# Walking a minibinder across D-fructose-6-phosphate amidotransferase

The target is D-fructose-6-phosphate amidotransferase from *Burkholderia*, possibly only one domain of it.

Target sequence: MTAYIVFDIDVHDARGYEEYREIGAPTVAEFGGRFLVRGGEAATLEGAWSPRRVVVLEFDSIERAQAWYESDGYRRAREIRERTARTIGIIVQGAAPATTVGERG

Starting binder: SERLRELAERAHRRIIREVGGENEKEIRDFVEFALELHEKFPDDDHKDIVLAYARELKEKGVKDADKILELVLEFLRELARQ

Nothing here was measured in a lab: the structures are computed, and each effect is called from how a structure prediction model rates the interface.

## Round 1: F33→L + D44→Y + A52→V + R55→Q

All mutations are in the binder. F33, on helix 2, packs against the target's A14, R15 and E18. D44, in the loop before helix 3, forms salt bridges with the target's R21, R38 and R53. On helix 3, A52 sits against V11, while the side chain of R55 hydrogen-bonds to V11's backbone and lies near R52, a like charge.

Together, the four mutations are predicted to be strongly deleterious, so the starting design remains the best design so far. The model finds no placement it trusts, so no new contacts can be read. Losing D44's negative charge among three arginines may contribute, but the round cannot separate the four changes.

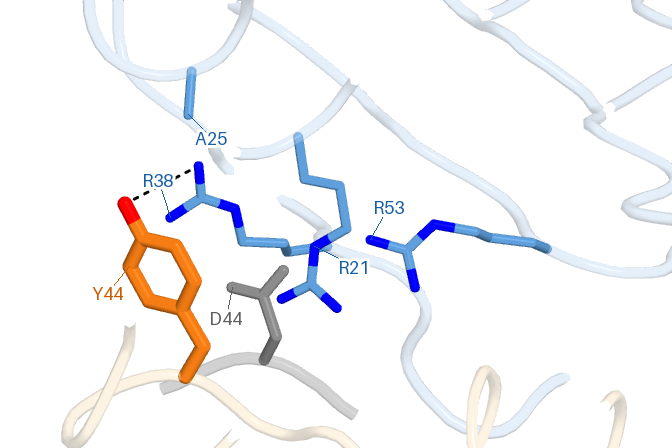
D44→Y, with the old side chain in gray, the new one in orange and the target's R21, A25, R38 and R53 in blue. Each close-up shows one of several predicted models, with close polar atoms joined by dashes; the text goes by what most predictions agree on, which may be fewer bonds.

## Round 2: D45→N

D45 is the next loop residue. Its backbone hydrogen-bonds with the backbone of the target's R38 and also to R53, and the residue packs against G39 and G40. The mutation removes a negative charge while barely changing the side chain's size.

The calculation favors N45, which joins the best design so far. Every listed contact survives, as one would expect where the hydrogen bonds come from the binder's backbone. The contacts therefore don't explain the gain.

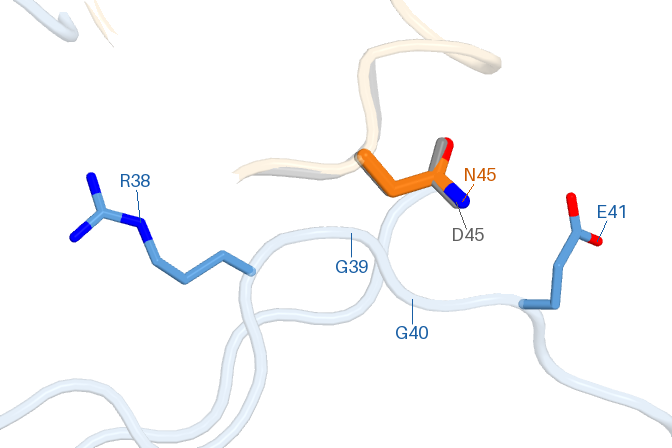
D45→N, with the target's R38, G39, G40 and E41.

## Round 3: F41→Q

F41 lies in the loop just after helix 2. Its aromatic ring packs against the target's E18, R21, E22 and A25. Glutamine is polar and has no ring.

This mutation is predicted to bind worse, and F41 stays. Q41 makes only slight contact with E18 and R21, and the binder's I49 loses its packing on R53. The likely reason is the loss of broad aromatic contact, which a slimmer polar side chain doesn't replace.

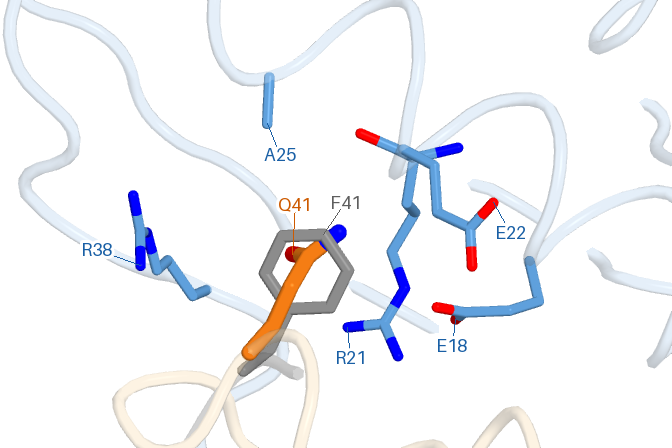
F41→Q, with the target's E18, R21, E22, A25 and R38.

## Round 4: K40→A

K40, near the end of helix 2, packs on the target's E22 and forms a salt bridge with it. Alanine removes both the charge and most of the side chain.

The predicted effect is neutral, and the best design so far keeps K40. A40 only grazes E18 and E22, so the salt bridge disappears without a clear penalty. That suggests this charge pair adds little to the predicted interface.

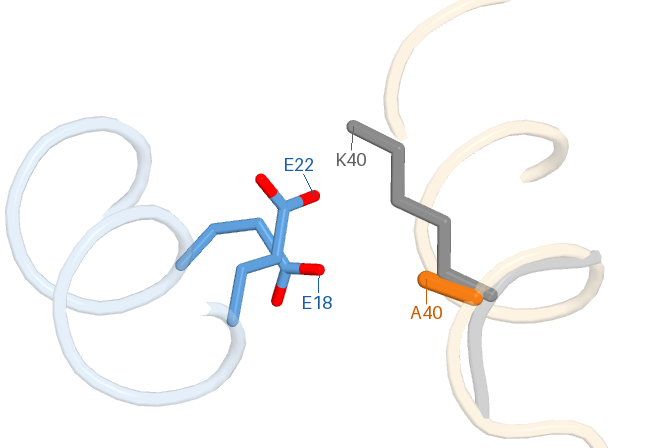
K40→A, with the target's E18 and E22.

## Round 5: D48→Q

D48, at the start of helix 3, packs against the target's R53. Glutamine is longer and uncharged.

The mutation is predicted to be beneficial, and Q48 is carried forward with N45. The new side chain packs on both R52 and R53. Its extra length probably helps it cover more of this arginine pair, even though it gives up a negative charge.

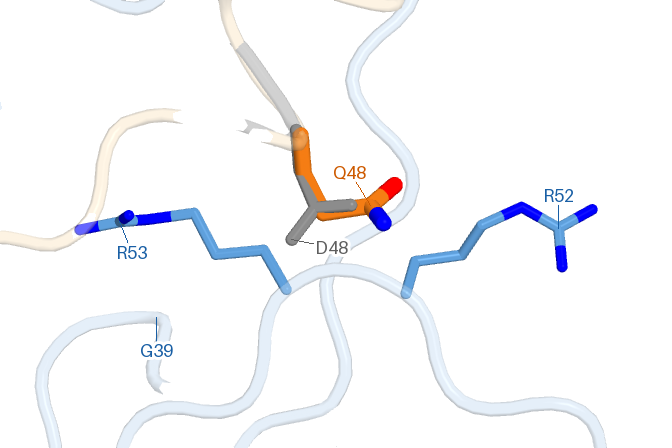
D48→Q, with the target's G39, R52 and R53.

## Round 6: K40→A + D44→H + K47→Q + I49→V

K40 and D44 have the roles described above: a salt bridge with the target's E22, and salt bridges with R21, R38 and R53. K47, on helix 3, pairs with the target's E41. I49, also on helix 3, packs on A14, Y17, R21 and R53.

The combination is expected to hurt, and none of it is kept. H44 hydrogen-bonds to R21 and R53 and packs on the target's F35 and R38, while Q47 hardly meets E41. V49 still packs on A14 and Y17, and the binder's D43 gains a salt bridge with R38. Weaker charge pairing at 44 and 47 is a plausible cause. K40→A was neutral alone, but the other three changes remain entangled.

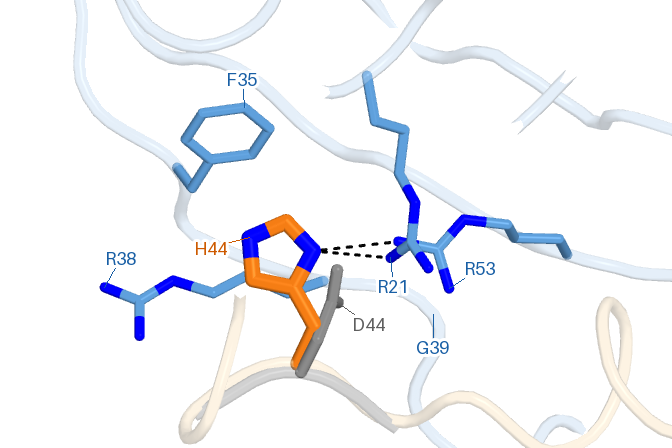
D44→H, with the target's R21, F35, R38, G39 and R53.

## Round 7: I49→D

This round returns to I49 alone, which packs against the target's A14, Y17, R21 and R53. Aspartate swaps a greasy side chain for a smaller, charged one.

The change is strongly disfavored by the calculation, so I49 stays. D49 does form salt bridges with R21 and R53, but the packing on A14 and Y17 is gone. Nearby, F41 loses A25, and N45 loses its backbone hydrogen bond to R53. Most likely, new charge pairs can't make up for the lost nonpolar contact here.

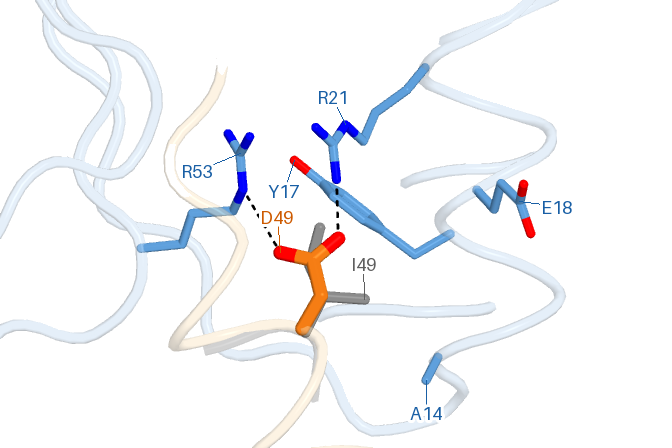
I49→D, with the target's A14, Y17, E18, R21 and R53.

## Round 8: K40→R

K40 packs on the target's E22 and pairs with its charge. Arginine keeps the positive charge on a larger side chain.

Little changes in the prediction, and K40 remains in the best design so far. R40 keeps both the packing and the salt bridge, which fits a swap of like for like. Elsewhere, the binder's R55 gains a salt bridge with the target's D10, though without a visible benefit overall.

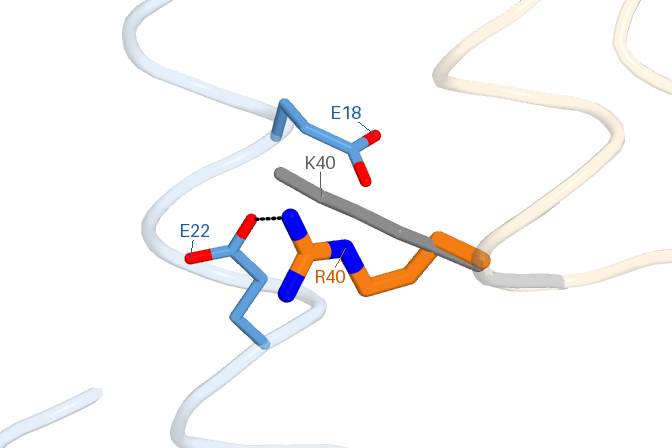
K40→R, with the target's E18 and E22.

## Round 9: A80→K

A80 is on helix 4 and has no steady contact with the target. Lysine adds length and a positive charge.

The mutation is predicted to be neutral, and A80 stays. K80 doesn't reach the target steadily either, so there is no direct contact through which it could matter.

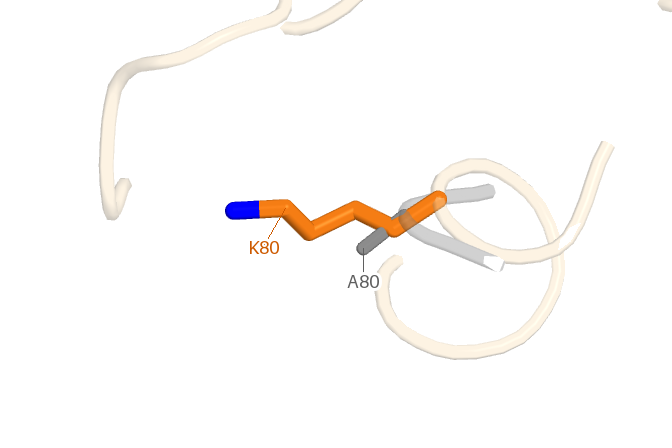
A80→K, where no target residue is close enough to be drawn.

## Round 10: D44→E + N45→H + Q48→K + A52→L

D44 pairs with the target's R21, R38 and R53. N45 supplies the backbone hydrogen bonds to R38 and R53 and packs on G39 and G40. Q48 lies on R52 and R53, and A52 sits against V11.

As a set, these mutations are predicted to bind far worse, leaving the best design so far untouched. With no trustworthy placement, the new contacts can't be described. One possible contributor is K48, which would put a positive charge where Q48 met two arginines, but any of the four could be involved.

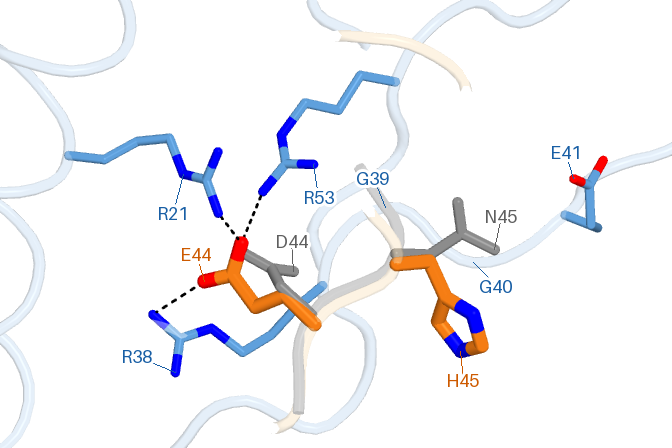
D44→E and N45→H, with the target's R21, R38, G39, G40, E41 and R53.

## Round 11: H46→N

H46 is the last loop residue before helix 3 and hydrogen-bonds to the target's R21. Asparagine is smaller but still polar.

The calculation sees no real difference, and H46 is retained. N46 keeps the hydrogen bond to R21, which probably explains why the swap is tolerated. Two small packing contacts fade nearby, F41 on A25 and N45 on G40, at no clear cost.

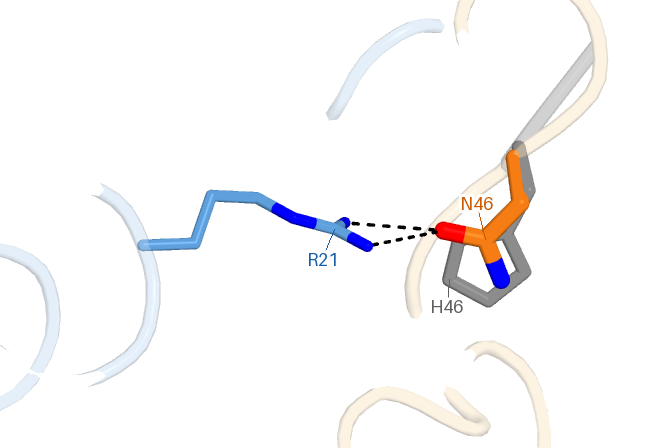
H46→N, with the target's R21.

## Round 12: L37→V + K40→R + F41→D + Q48→M

L37, on helix 2, packs against the target's E18. K40 pairs with E22, F41 packs on R21 and A25 in this model of the best design so far, and Q48 covers R52 and R53.

The combination is predicted to be deleterious and is dropped. V37 and M48 keep their predecessors' contacts, and R40 pairs with both E18 and E22. D41 forms salt bridges with R21 and R38, as does the binder's D43 with R38, while I49 loses A14. The missing aromatic ring at 41 is a reasonable suspect, though this round doesn't isolate it.

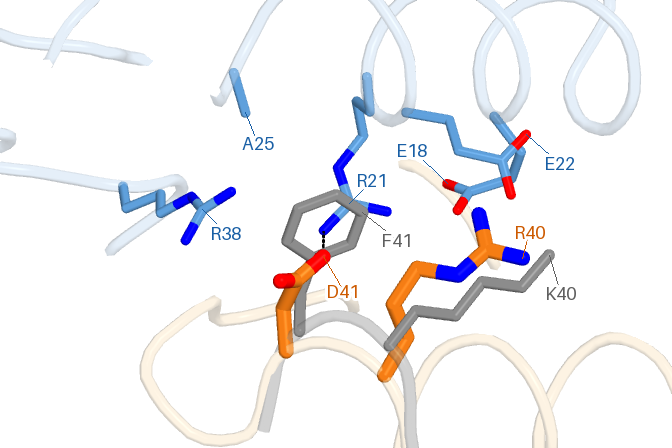
K40→R and F41→D, with the target's E18, R21, E22, A25 and R38.

## Round 13: D44→F + N45→D + Q48→L + E56→Q

D44, N45 and Q48 hold the positions already described against the target's arginines and glycines. E56, on helix 3, hydrogen-bonds through its side chain to the backbone of A14, but lies near D13, which is also negative. N45→D restores the starting residue.

The set is predicted to be strongly deleterious, and the best design so far stands. Again, the model offers no confident placement. F44 would remove the charge that pairs with three arginines, a likely but unproven contributor.

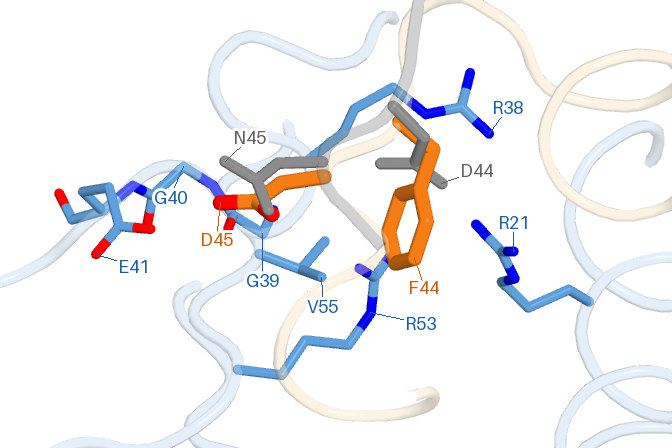
D44→F and N45→D, laid onto the earlier design's pose, with the target's R21, R38, G39, G40, E41, R53 and V55.

## Round 14: E56→Q

Here E56 changes alone. Glutamine has nearly the same shape but no charge, so it could keep the hydrogen bond to A14's backbone without the like charge near D13.

The prediction is neutral, and E56 stays. Q56 does keep that hydrogen bond and packs on D13. Removing the repulsion might have been expected to help, but any gain is too small to show.

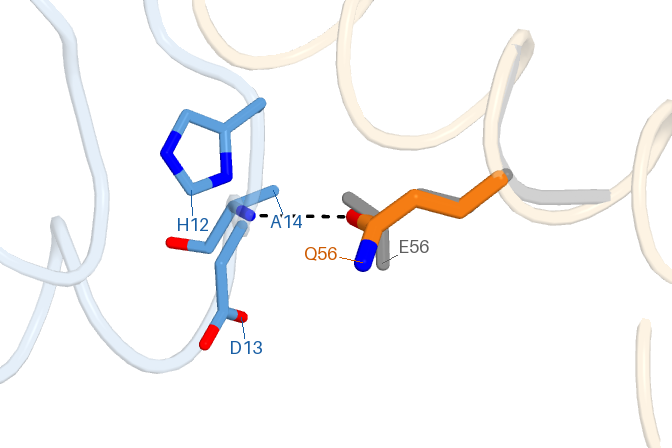
E56→Q, with the target's H12, D13 and A14.

## Round 15: L37→I + K40→R + H46→N + I49→V

L37 packs on the target's E18, K40 pairs with E22, H46 hydrogen-bonds to R21, and I49 packs on A14, Y17, R21 and R53. All four replacements stay close in character to the originals.

Together they are predicted to bind better, and all four enter the best design so far. I37 still packs on E18, R40 pairs with E18 and E22, and N46 keeps its bond to R21. V49 holds A14 and Y17 but gives up the two arginines. R55 gains a salt bridge with D10, and D43 packs on R38. K40→R and H46→N were each neutral alone, so the gain may come from the other two or from the combination; the contacts don't settle it.

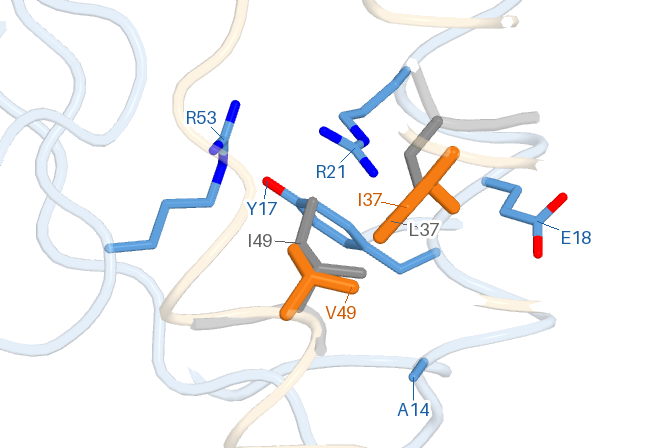
L37→I and I49→V, with the target's A14, Y17, E18, R21 and R53.

## Round 16: F41→D

F41 now packs on the target's E18 and R21. Aspartate replaces its ring with a small negative charge, this time with no other mutation.

The change is predicted to be severely deleterious, and F41 remains. D41 gains salt bridges with R21 and R38, yet the binder's E36 loses its salt bridge with R15, and D43 no longer packs on R38. As with F41→Q, the likely problem is the lost aromatic packing, which charge pairing doesn't repay.

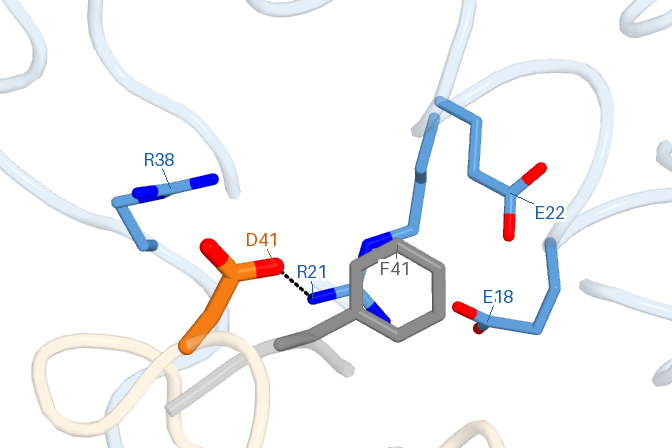
F41→D, with the target's E18, R21, E22 and R38.

## The final design

The overall best is the design from round 15. It carries L37→I, K40→R, D45→N, H46→N, D48→Q and I49→V, and is predicted to bind far better than the start.

Final binder: SERLRELAERAHRRIIREVGGENEKEIRDFVEFALEIHERFPDDNNKQVVLAYARELKEKGVKDADKILELVLEFLRELARQ

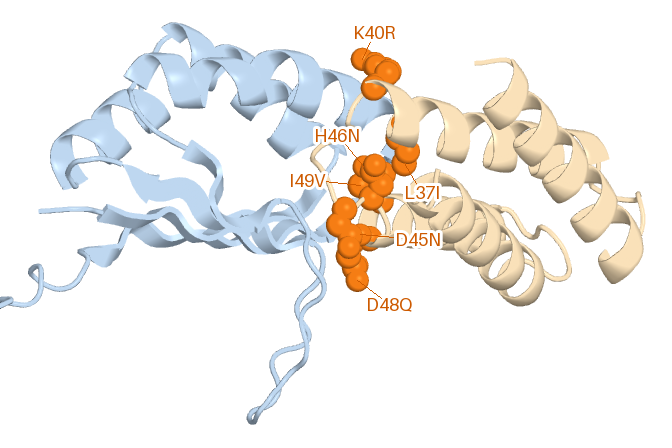
The whole final complex, with the target in pale blue, the binder in pale orange and the side chains that differ from the start as orange spheres.

## What this target wants from a binder

The predictions favor a nonpolar core flanked by well-placed charge. Position 41 most clearly needs its aromatic ring: glutamine and aspartate both fail there alone, even though aspartate finds arginine partners. Position 49 needs a nonpolar side chain against the target's A14 and Y17. Isoleucine serves, valine is accepted in the final combination, and aspartate is strongly disfavored.

Facing the target's R21, R38 and R53, the predictions favor keeping D44. Every set that replaces it does worse, though it was never changed alone. Next to it, asparagine is preferred to aspartate at 45, while the backbone holds the contacts. At 48, glutamine lies well over R52 and R53; lysine and leucine appear only in failed sets, so their own effects are unknown.

Other positions are more forgiving. Position 40 tolerates lysine, arginine or alanine, position 46 accepts histidine or asparagine, and position 56 accepts glutamate or glutamine. A52 is best left small for now, since both sets that enlarge it fail, but neither proves it is the cause.

Above all, avoid trading nonpolar contact for a new salt bridge at 41 or 49, and avoid changing several loop and helix 3 contacts at once.